# Fitting a nanobody to a putative Bacillaceae endonuclease

This site mixes oily and charged chemistry. Methionines and aromatic rings lie among lysines and glutamates, spread over helices and an exposed strand. A binder has to cover the oily surface without stranding a charge or a backbone polar group away from water.

The target is a putative endonuclease from Bacillaceae, possibly a single domain of it, and the binder is a nanobody. Every structure and outcome here comes from computation, and none has been measured.

Target sequence: MKDAKHYVYMLQCGDGTFYIGYTPDIERRLTMHEKGKGAKYTRGRGPFRLVYKKAFSTKKEAMQAEYMMKKMGRKEKKALVDGNI

Starting nanobody: QVQLVESGGGSVQPGGSLRLSCVVSGYTFSILLAGWFRQVPGKGLEWVSGIGARGSYTYYADSVKGRFTISQDNAKNTVYLQMNSLKPEDTAMYYCAAIILDYSTDILKVYWGKGTQVTVSS

Co-folded model of the target and the binder:
Amino acid sequence: MKDAKHYVYMLQCGDGTFYIGYTPDIERRLTMHEKGKGAKYTRGRGPFRLVYKKAFSTKKEAMQAEYMMKKMGRKEKKALVDGNI
Amino acid sequence: QVQLVESGGGSVQPGGSLRLSCVVSGYTFSILLAGWFRQVPGKGLEWVSGIGARGSYTYYADSVKGRFTISQDNAKNTVYLQMNSLKPEDTAMYYCAAIILDYSTDILKVYWGKGTQVTVSS
């Protein structure tokens, strides 16, 4: 249980916009988005495509990384996805 | 192990310039994203700027756009923050941070420097 991974992920929404979030359980989180229960931003914007996922060892680090990544504009987010890094 | 060491802080008059450096040292690392943060005593940590792997993209907080420029020298493993047209409200402890990939586990870690002080006052 202490070895559980912490994910920062990015979805491409049906309208082409990007959403960045945090979750300890990527599969469950994706299911919630598909059912319209994921986040206020993503409600009604399906279908969703998982385009980026990276694991961190602690929640604190994942939240710090999410904060840094959420500051990116669309162009920077696309560059991250296209670079596959 | 990876270490980040900031330098280049100091005291300057309003309108002045400073260049901060963040040297990333260690063996066998890949930087996903690096950036600068700042903190005024008694206030929360504020994000300032970020730069992607190998300088692929840069982005800035609105409060510093047009005045600050983040850059990277891959040969020296150094991230820079050029700060121009400095204002008293830019006074803070500045921290470098980086998201580093551990290739063996595909797990990322966040490393922080210890900070460098910037003081803008007449």

Numbering runs sequentially along each chain, without an antibody scheme. Mutated residues always belong to the binder, and the residues they touch belong to the target. Each mutant is made from the best design so far, called the baseline, and compared with it.

## Threonine 58 to tyrosine, leucine 108 to phenylalanine, valine 110 to glutamate

In CDR2, Thr58 grazes Glu76. In CDR3, Leu108 rests on Lys54 and Phe56 and pairs its backbone with Ala55, while Val110 meets Phe56 and hydrogen-bonds through its backbone to Glu61. Can I order this mutant without worrying about losing binding?

No, predicted binding drops sharply, and no reliable pose emerges. A glutamate beside the target's Glu61 could be repelled, though any of the mutations may contribute.

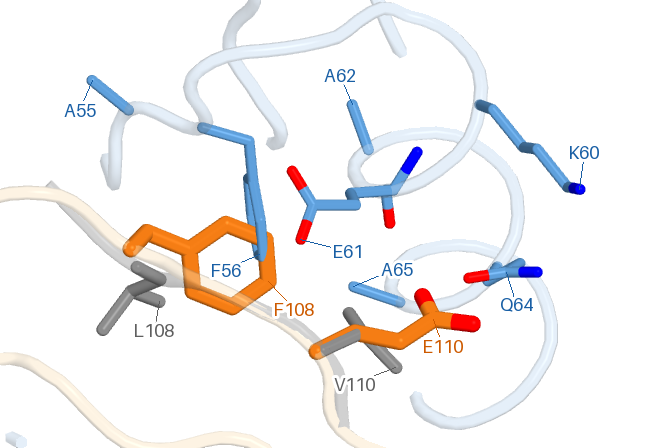
Leucine 108 to phenylalanine and valine 110 to glutamate, overlaid on the earlier pose near target Phe56 and Glu61, with old side chains gray, new ones orange and target residues blue. Each close-up shows one of several predicted models, with close polar atoms joined by dashes; the text counts only contacts that most of the models share.

## Alanine 34 to tryptophan, alanine 53 to threonine, isoleucine 107 to asparagine

Ala34 in CDR1 brushes Met68, and Ala53 in CDR2 brushes Ile85. Ile107 in CDR3 lies across Ala55, Phe56 and Ser57. Would these mutations count as affinity-maturing?

No, they severely erode predicted affinity. The complex cannot be placed with confidence. Crowding by tryptophan and the loss of an oily side chain at 107 are both plausible causes.

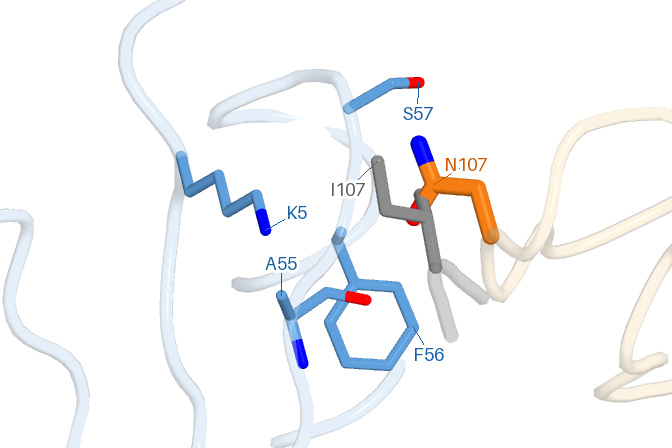
Isoleucine 107 to asparagine, overlaid on the earlier pose near target Ala55, Phe56 and Ser57.

## Leucine 32 to glutamine, tyrosine 57 to aspartate, threonine 58 to leucine

Leu32 in CDR1 leans on Ile85. Tyr57 in CDR2 covers Met72, Glu76 and Ala79, and Thr58 skims Glu76. Does this mutant enhance binding?

No, modelled binding is greatly reduced, with no dependable pose. Aspartate removes a broad ring and brings negative charge toward the target's Glu76, which may be part of the cost.

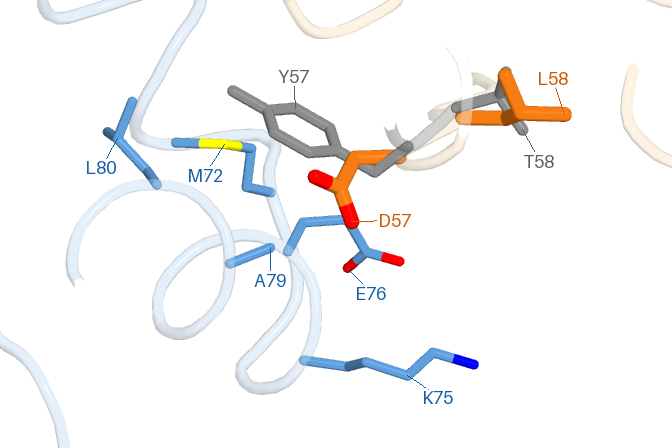
Tyrosine 57 to aspartate and threonine 58 to leucine, overlaid on the earlier pose near target Met72, Glu76 and Ala79.

## Leucine 32 to lysine, tyrosine 57 to leucine, valine 110 to proline

Leu32 touches Ile85, Tyr57 spans Met72, Glu76 and Ala79, and Val110 contacts Phe56 and Glu61. Is this combination bad news for binding?

Yes, the prediction is very bad news, and the pose is uncertain. Proline lacks the backbone NH that could bond to the target's Glu61, but its effect cannot be separated from the others.

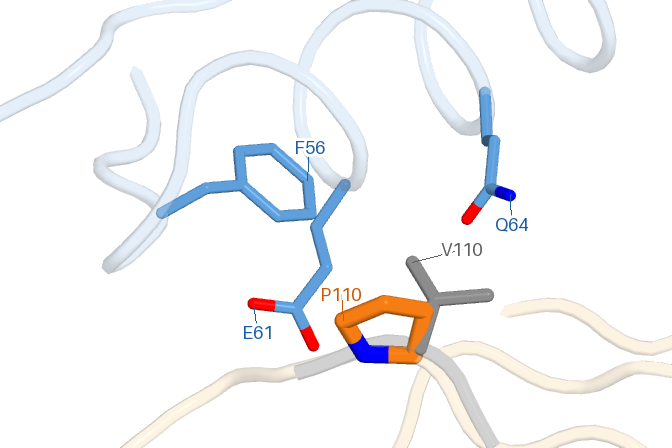
Valine 110 to proline, overlaid on the earlier pose near target Phe56, Glu61 and Gln64.

## Isoleucine 107 to arginine

Ile107 sits against Ala55, Phe56 and Ser57, at the end of the target's strand. Can I order this mutant without risking binding?

No, binding is predicted to drop. No trustworthy pose shows why, but a long, charged side chain probably covers this patch less well than a compact hydrophobic one.

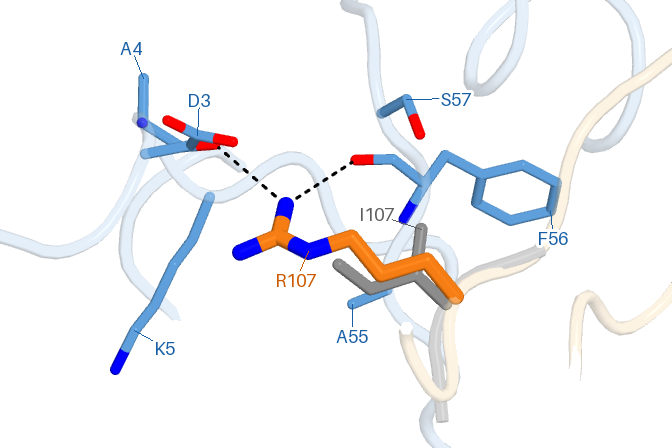
Isoleucine 107 to arginine near target Ala55, Phe56 and Ser57.

## Lysine 109 to arginine

Lys109 in CDR3 makes only glancing contact with Phe56, Ser57 and Glu61. Would this be an affinity-maturing mutation?

Yes, predicted affinity improves. Arg109 settles against Ser57 and forms a salt bridge with Glu61, and the binder's Leu108 gains a backbone hydrogen bond to Ser57. Arginine's broad, flat charged group probably engages the glutamate better than lysine's tip does. This mutant becomes the baseline.

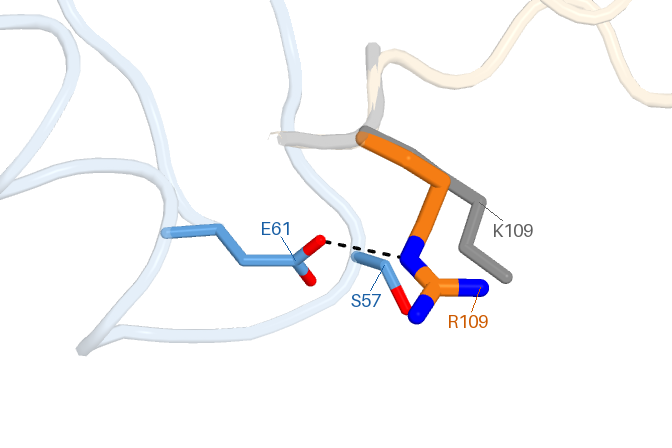
Lysine 109 to arginine beside target Ser57 and Glu61.

## Tyrosine 59 to asparagine, alanine 97 to valine, leucine 108 to phenylalanine

Tyr59 in CDR2 lies against Lys71, Met72 and Glu76 and hydrogen-bonds to the backbone of Met68. Ala97 in CDR3 grazes Met68. Leu108 contacts Lys54 and Phe56 and pairs with Ala55 and Ser57. Does this mutant enhance binding?

No, computed binding falls steeply, leaving no convincing pose. Losing the ring at 59 is one candidate cause, and added bulk at 97 or 108 is another.

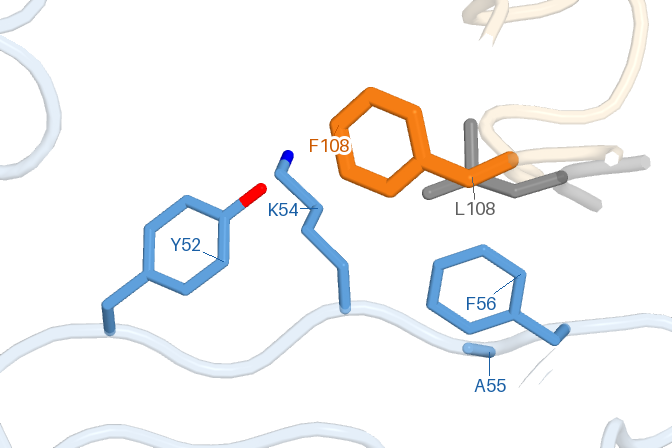
Leucine 108 to phenylalanine near target Lys54, Ala55 and Phe56.

## Glycine 35 to serine, glycine 52 to isoleucine

Gly35 in CDR1 hardly reaches Met68, and Gly52 in CDR2 has no lasting target contact. Is this pair bad news for binding?

No, it is very good news for predicted binding. Ser35 nestles against Met68, and Ile52 reaches Met72 and Glu76. The binder's Tyr57 trades Met72 for Lys75, and its Val110 picks up Gln64. The new side chains seem to fill space left empty by glycine, though their shares of the gain are unknown. Both enter the baseline.

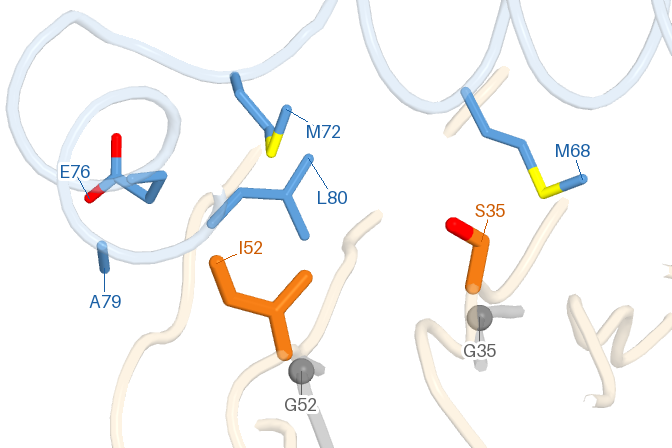
Glycine 52 to isoleucine and glycine 35 to serine near target Met68, Met72 and Glu76.

## Leucine 32 to tryptophan, threonine 58 to arginine, arginine 109 to histidine

Leu32 rests on Ile85, and Thr58 brushes Glu76. Arg109 hydrogen-bonds to Ser57 and forms its salt bridge with Glu61. Can I order this mutant without losing binding?

Yes, predicted binding holds about steady. Trp32 hydrogen-bonds to the target's Tyr52 and spreads over Lys54, Met69 and Ile85. Arg58 stays peripheral, and His109 loses the salt bridge. Gains and losses may cancel, and the baseline stays.

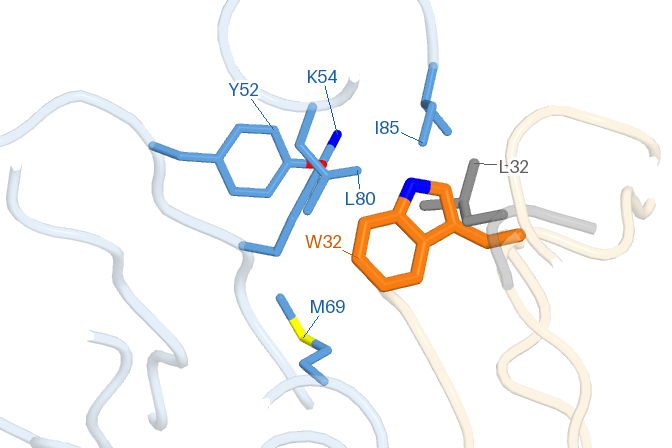
Leucine 32 to tryptophan among target Tyr52, Lys54, Met69 and Ile85.

## Isoleucine 107 to valine

Ile107 covers Ala55, Phe56 and Ser57. Would trimming it mature affinity?

No, computed affinity stays essentially flat. Val107 keeps Ala55 and Phe56 but lets go of Ser57. Set beside the arginine mutant, this suggests that compact hydrophobic character matters more than exact length. The baseline keeps isoleucine.

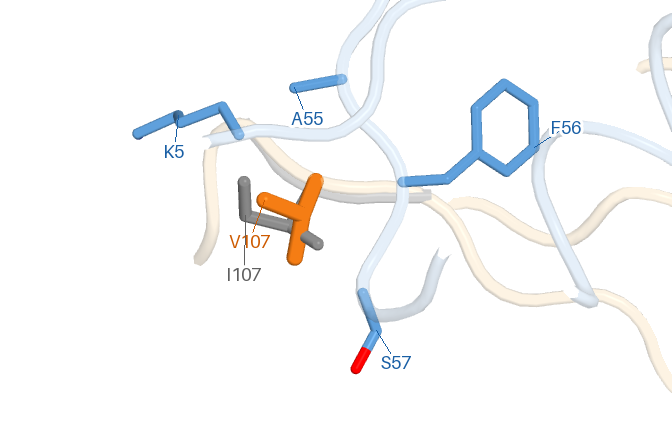
Isoleucine 107 to valine near target Ala55, Phe56 and Ser57.

## Serine 35 to arginine

Ser35 is tucked against Met68 in the middle of the interface. Does arginine here enhance binding?

No, it strongly reduces predicted binding, and no credible pose remains. A space that suits serine probably cannot hold so large a side chain or satisfy its charge.

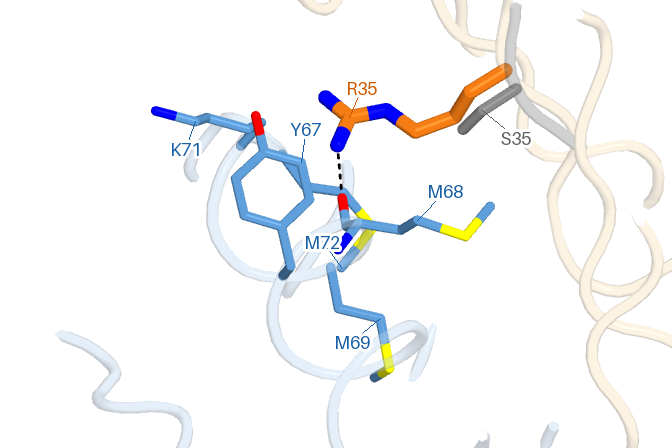
Serine 35 to arginine near target Tyr67, Met68 and Met72.

## Tyrosine 57 to proline, aspartate 106 to glutamine

Tyr57 now lies on Lys75 and Ala79, while Asp106 in CDR3 skims Lys54 and Ala55. Are these mutations bad news for binding?

Yes, binding is expected to weaken. Pro57 touches Glu76 and Ala79 but misses Lys75, Gln106 makes no persistent contact, and the binder's Ser35 loses Met68. Proline may cover less of the helix or reshape CDR2, although the mutation at 106 could also matter.

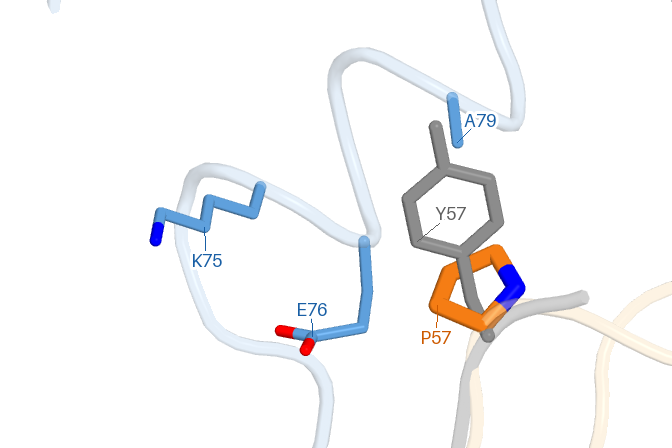
Tyrosine 57 to proline near target Lys75, Glu76 and Ala79.

## Glycine 55 to valine, tyrosine 59 to phenylalanine, tyrosine 103 to serine

Neither Gly55 in CDR2 nor Tyr103 in CDR3 holds a steady target contact. Tyr59 touches Lys71, Met72 and Glu76 and bonds to the backbone of Met68. Can I order this mutant without worrying about binding?

Yes, binding is predicted to improve. Phe59 gives up the hydrogen bond but keeps the ring contacts, Val55 grazes Ala79 and Ile85, and Ser103 stays clear of the target. The binder's Ile52 gains Leu80, and its Arg54 meets Ile85 and hydrogen-bonds to the backbone of Gly83. CDR2 may be better seated, though no single mutation can be credited. All three join the baseline.

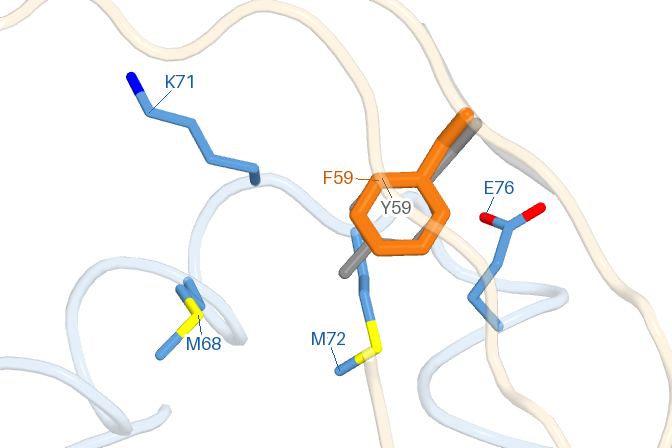
Tyrosine 59 to phenylalanine near target Met68, Lys71, Met72 and Glu76.

## Isoleucine 99 to leucine, valine 110 to threonine

Ile99 in CDR3 fits among Phe56, Ala65 and Met68. Val110 contacts Phe56, Glu61, Gln64 and Met68, with a backbone bond to Glu61. Would this pair be affinity-maturing?

No, predicted affinity erodes badly, and the pose becomes unreliable. Leucine moves a branch point and threonine replaces a methyl with a hydroxyl. Either could upset a snug hydrophobic fit.

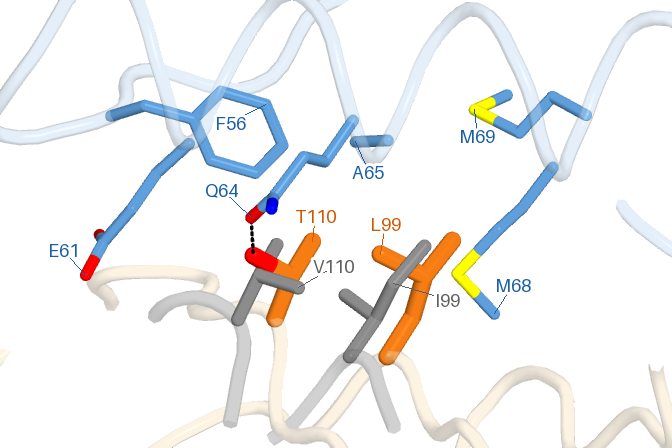
Valine 110 to threonine and isoleucine 99 to leucine near target Phe56, Ala65 and Met68.

## Phenylalanine 59 to aspartate

Phe59 lies across Lys71, Met72 and Glu76. Does aspartate enhance binding?

No, modelled binding is far weaker. Asp59 loses the ring contacts and sits near the like charge of Glu76. The binder's Ser35 and Val110 lose Met68, and its Arg54 loses the bond to Gly83. Lost packing and repulsion probably act together.

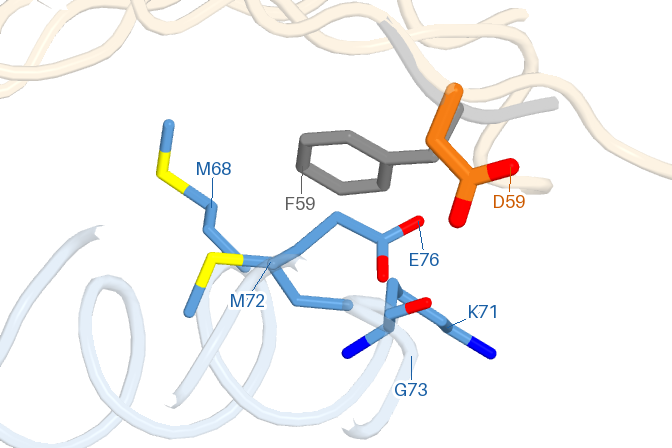
Phenylalanine 59 to aspartate near target Lys71, Met72 and Glu76.

## Arginine 54 to tyrosine, aspartate 106 to valine, leucine 108 to tyrosine

Arg54 in CDR2 bonds to the Gly83 backbone and touches Ile85. Asp106 brushes Ala55. Leu108 rests on Lys54 and Phe56, pairing with Ala55 and Ser57. Is this mutant bad news for binding?

Yes, predicted binding declines. Tyr108 preserves leucine's contacts, and Val106 makes no stable ones. Tyr54 touches Gly83 and Ile85 without the hydrogen bond, a loss that may explain part of the decline.

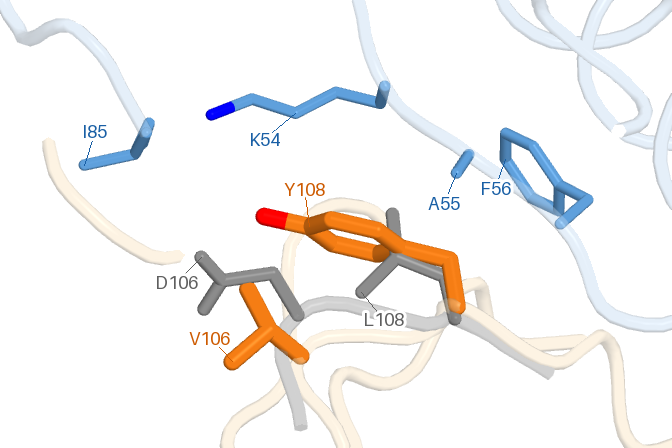
Leucine 108 to tyrosine and aspartate 106 to valine near target Lys54, Ala55 and Phe56.

## Serine 35 to valine

Ser35 sits against Met68. Can I order the valine mutant without losing binding?

No, predicted binding drops heavily. Val35 still touches Met68, but the binder's Ile52 shifts from Met72 and Glu76 to Ala79, and its Arg54 loses the bond to Gly83. New contacts by the binder's Arg109 and Trp112 do not compensate. As with arginine, the likely trouble is size, with even a small branch apparently displacing CDR2.

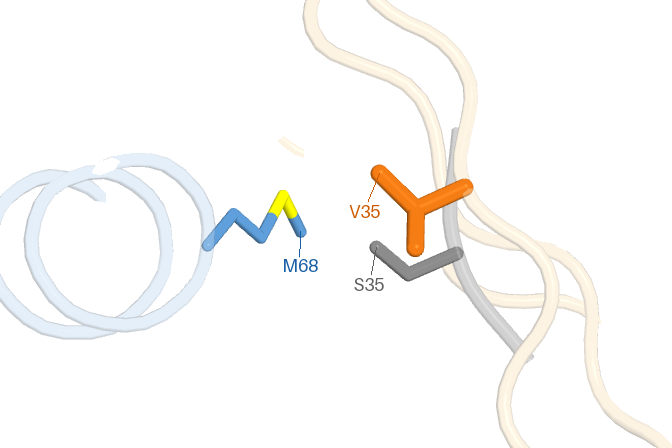
Serine 35 to valine beside target Met68.

## Leucine 33 to phenylalanine, serine 35 to aspartate, leucine 108 to asparagine

Leu33 in CDR1 and Ser35 both contact Met68. Leu108 touches Lys54 and Phe56 and pairs with Ala55 and Ser57. Would these mutations mature affinity?

No, they lower predicted affinity. Phe33 moves to Met69, Met72 and Leu80, while Asp35 stays on Met68. Asn108 adds a hydrogen bond to Ala55 but loses the pairing with Ser57. The binder's Leu32 loses Ile85, and its Val110 loses Met68. Burying aspartate may be costly, but no mutation is isolated here.

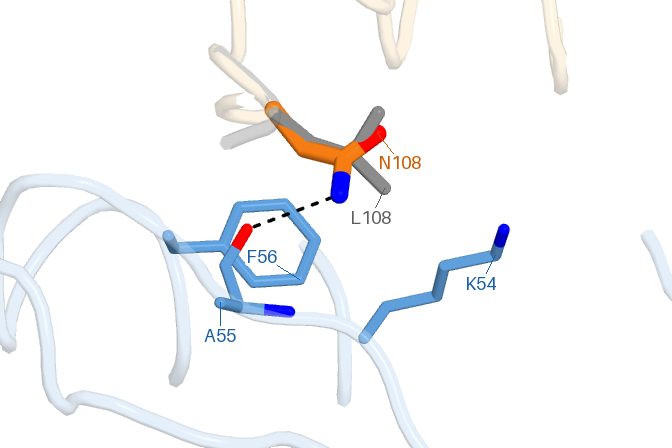
Leucine 108 to asparagine near target Lys54, Ala55 and Phe56.

## What this target wants from a binder

The best design carries glycine 35 to serine, glycine 52 to isoleucine, glycine 55 to valine, tyrosine 59 to phenylalanine, tyrosine 103 to serine and lysine 109 to arginine. Its modelled interface is confident, and its predicted binding is far better than the starting design's.

Final nanobody: QVQLVESGGGSVQPGGSLRLSCVVSGYTFSILLASWFRQVPGKGLEWVSGIIARVSYTFYADSVKGRFTISQDNAKNTVYLQMNSLKPEDTAMYYCAAIILDSSTDILRVYWGKGTQVTVSS

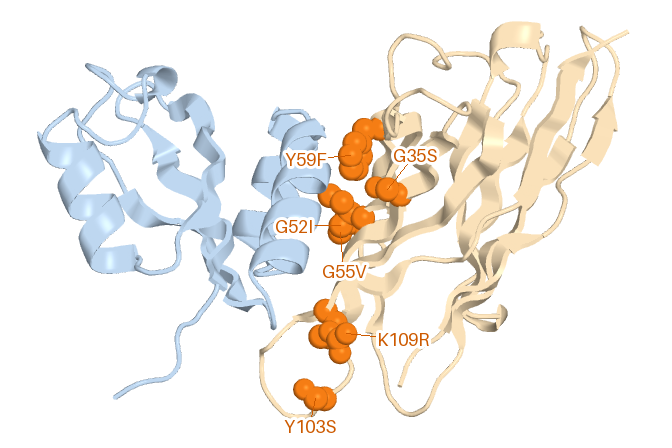
The final complex, with the target pale blue, the binder pale orange and side chains that differ from the start as orange spheres.

The predictions favor close hydrophobic cover of the target's Phe56 and Met68, supplied by the binder's Leu33, Phe37, Ile99 and Val110, with a small serine at 35. Framework Trp47 and Trp112 flank this core, meeting the target's Lys71 and Gln64. Along the target's strand, the predictions favor isoleucine or valine at binder position 107, intact backbone pairing at 108, and arginine at 109 to engage the target's Glu61.

In CDR2, the favored arrangement has Ile52 against the target's Met72 and Leu80, aromatic rings at 57 and 59, and Arg54 reaching the backbone of the target's Gly83. The hydroxyl at 59 appears dispensable.

The clearest things to avoid, according to single mutants, are bulky or branched side chains at binder position 35, aspartate at 59 and arginine at 107. Changes at 57, 99 and 110 also call for caution, although they were tried only alongside other mutations.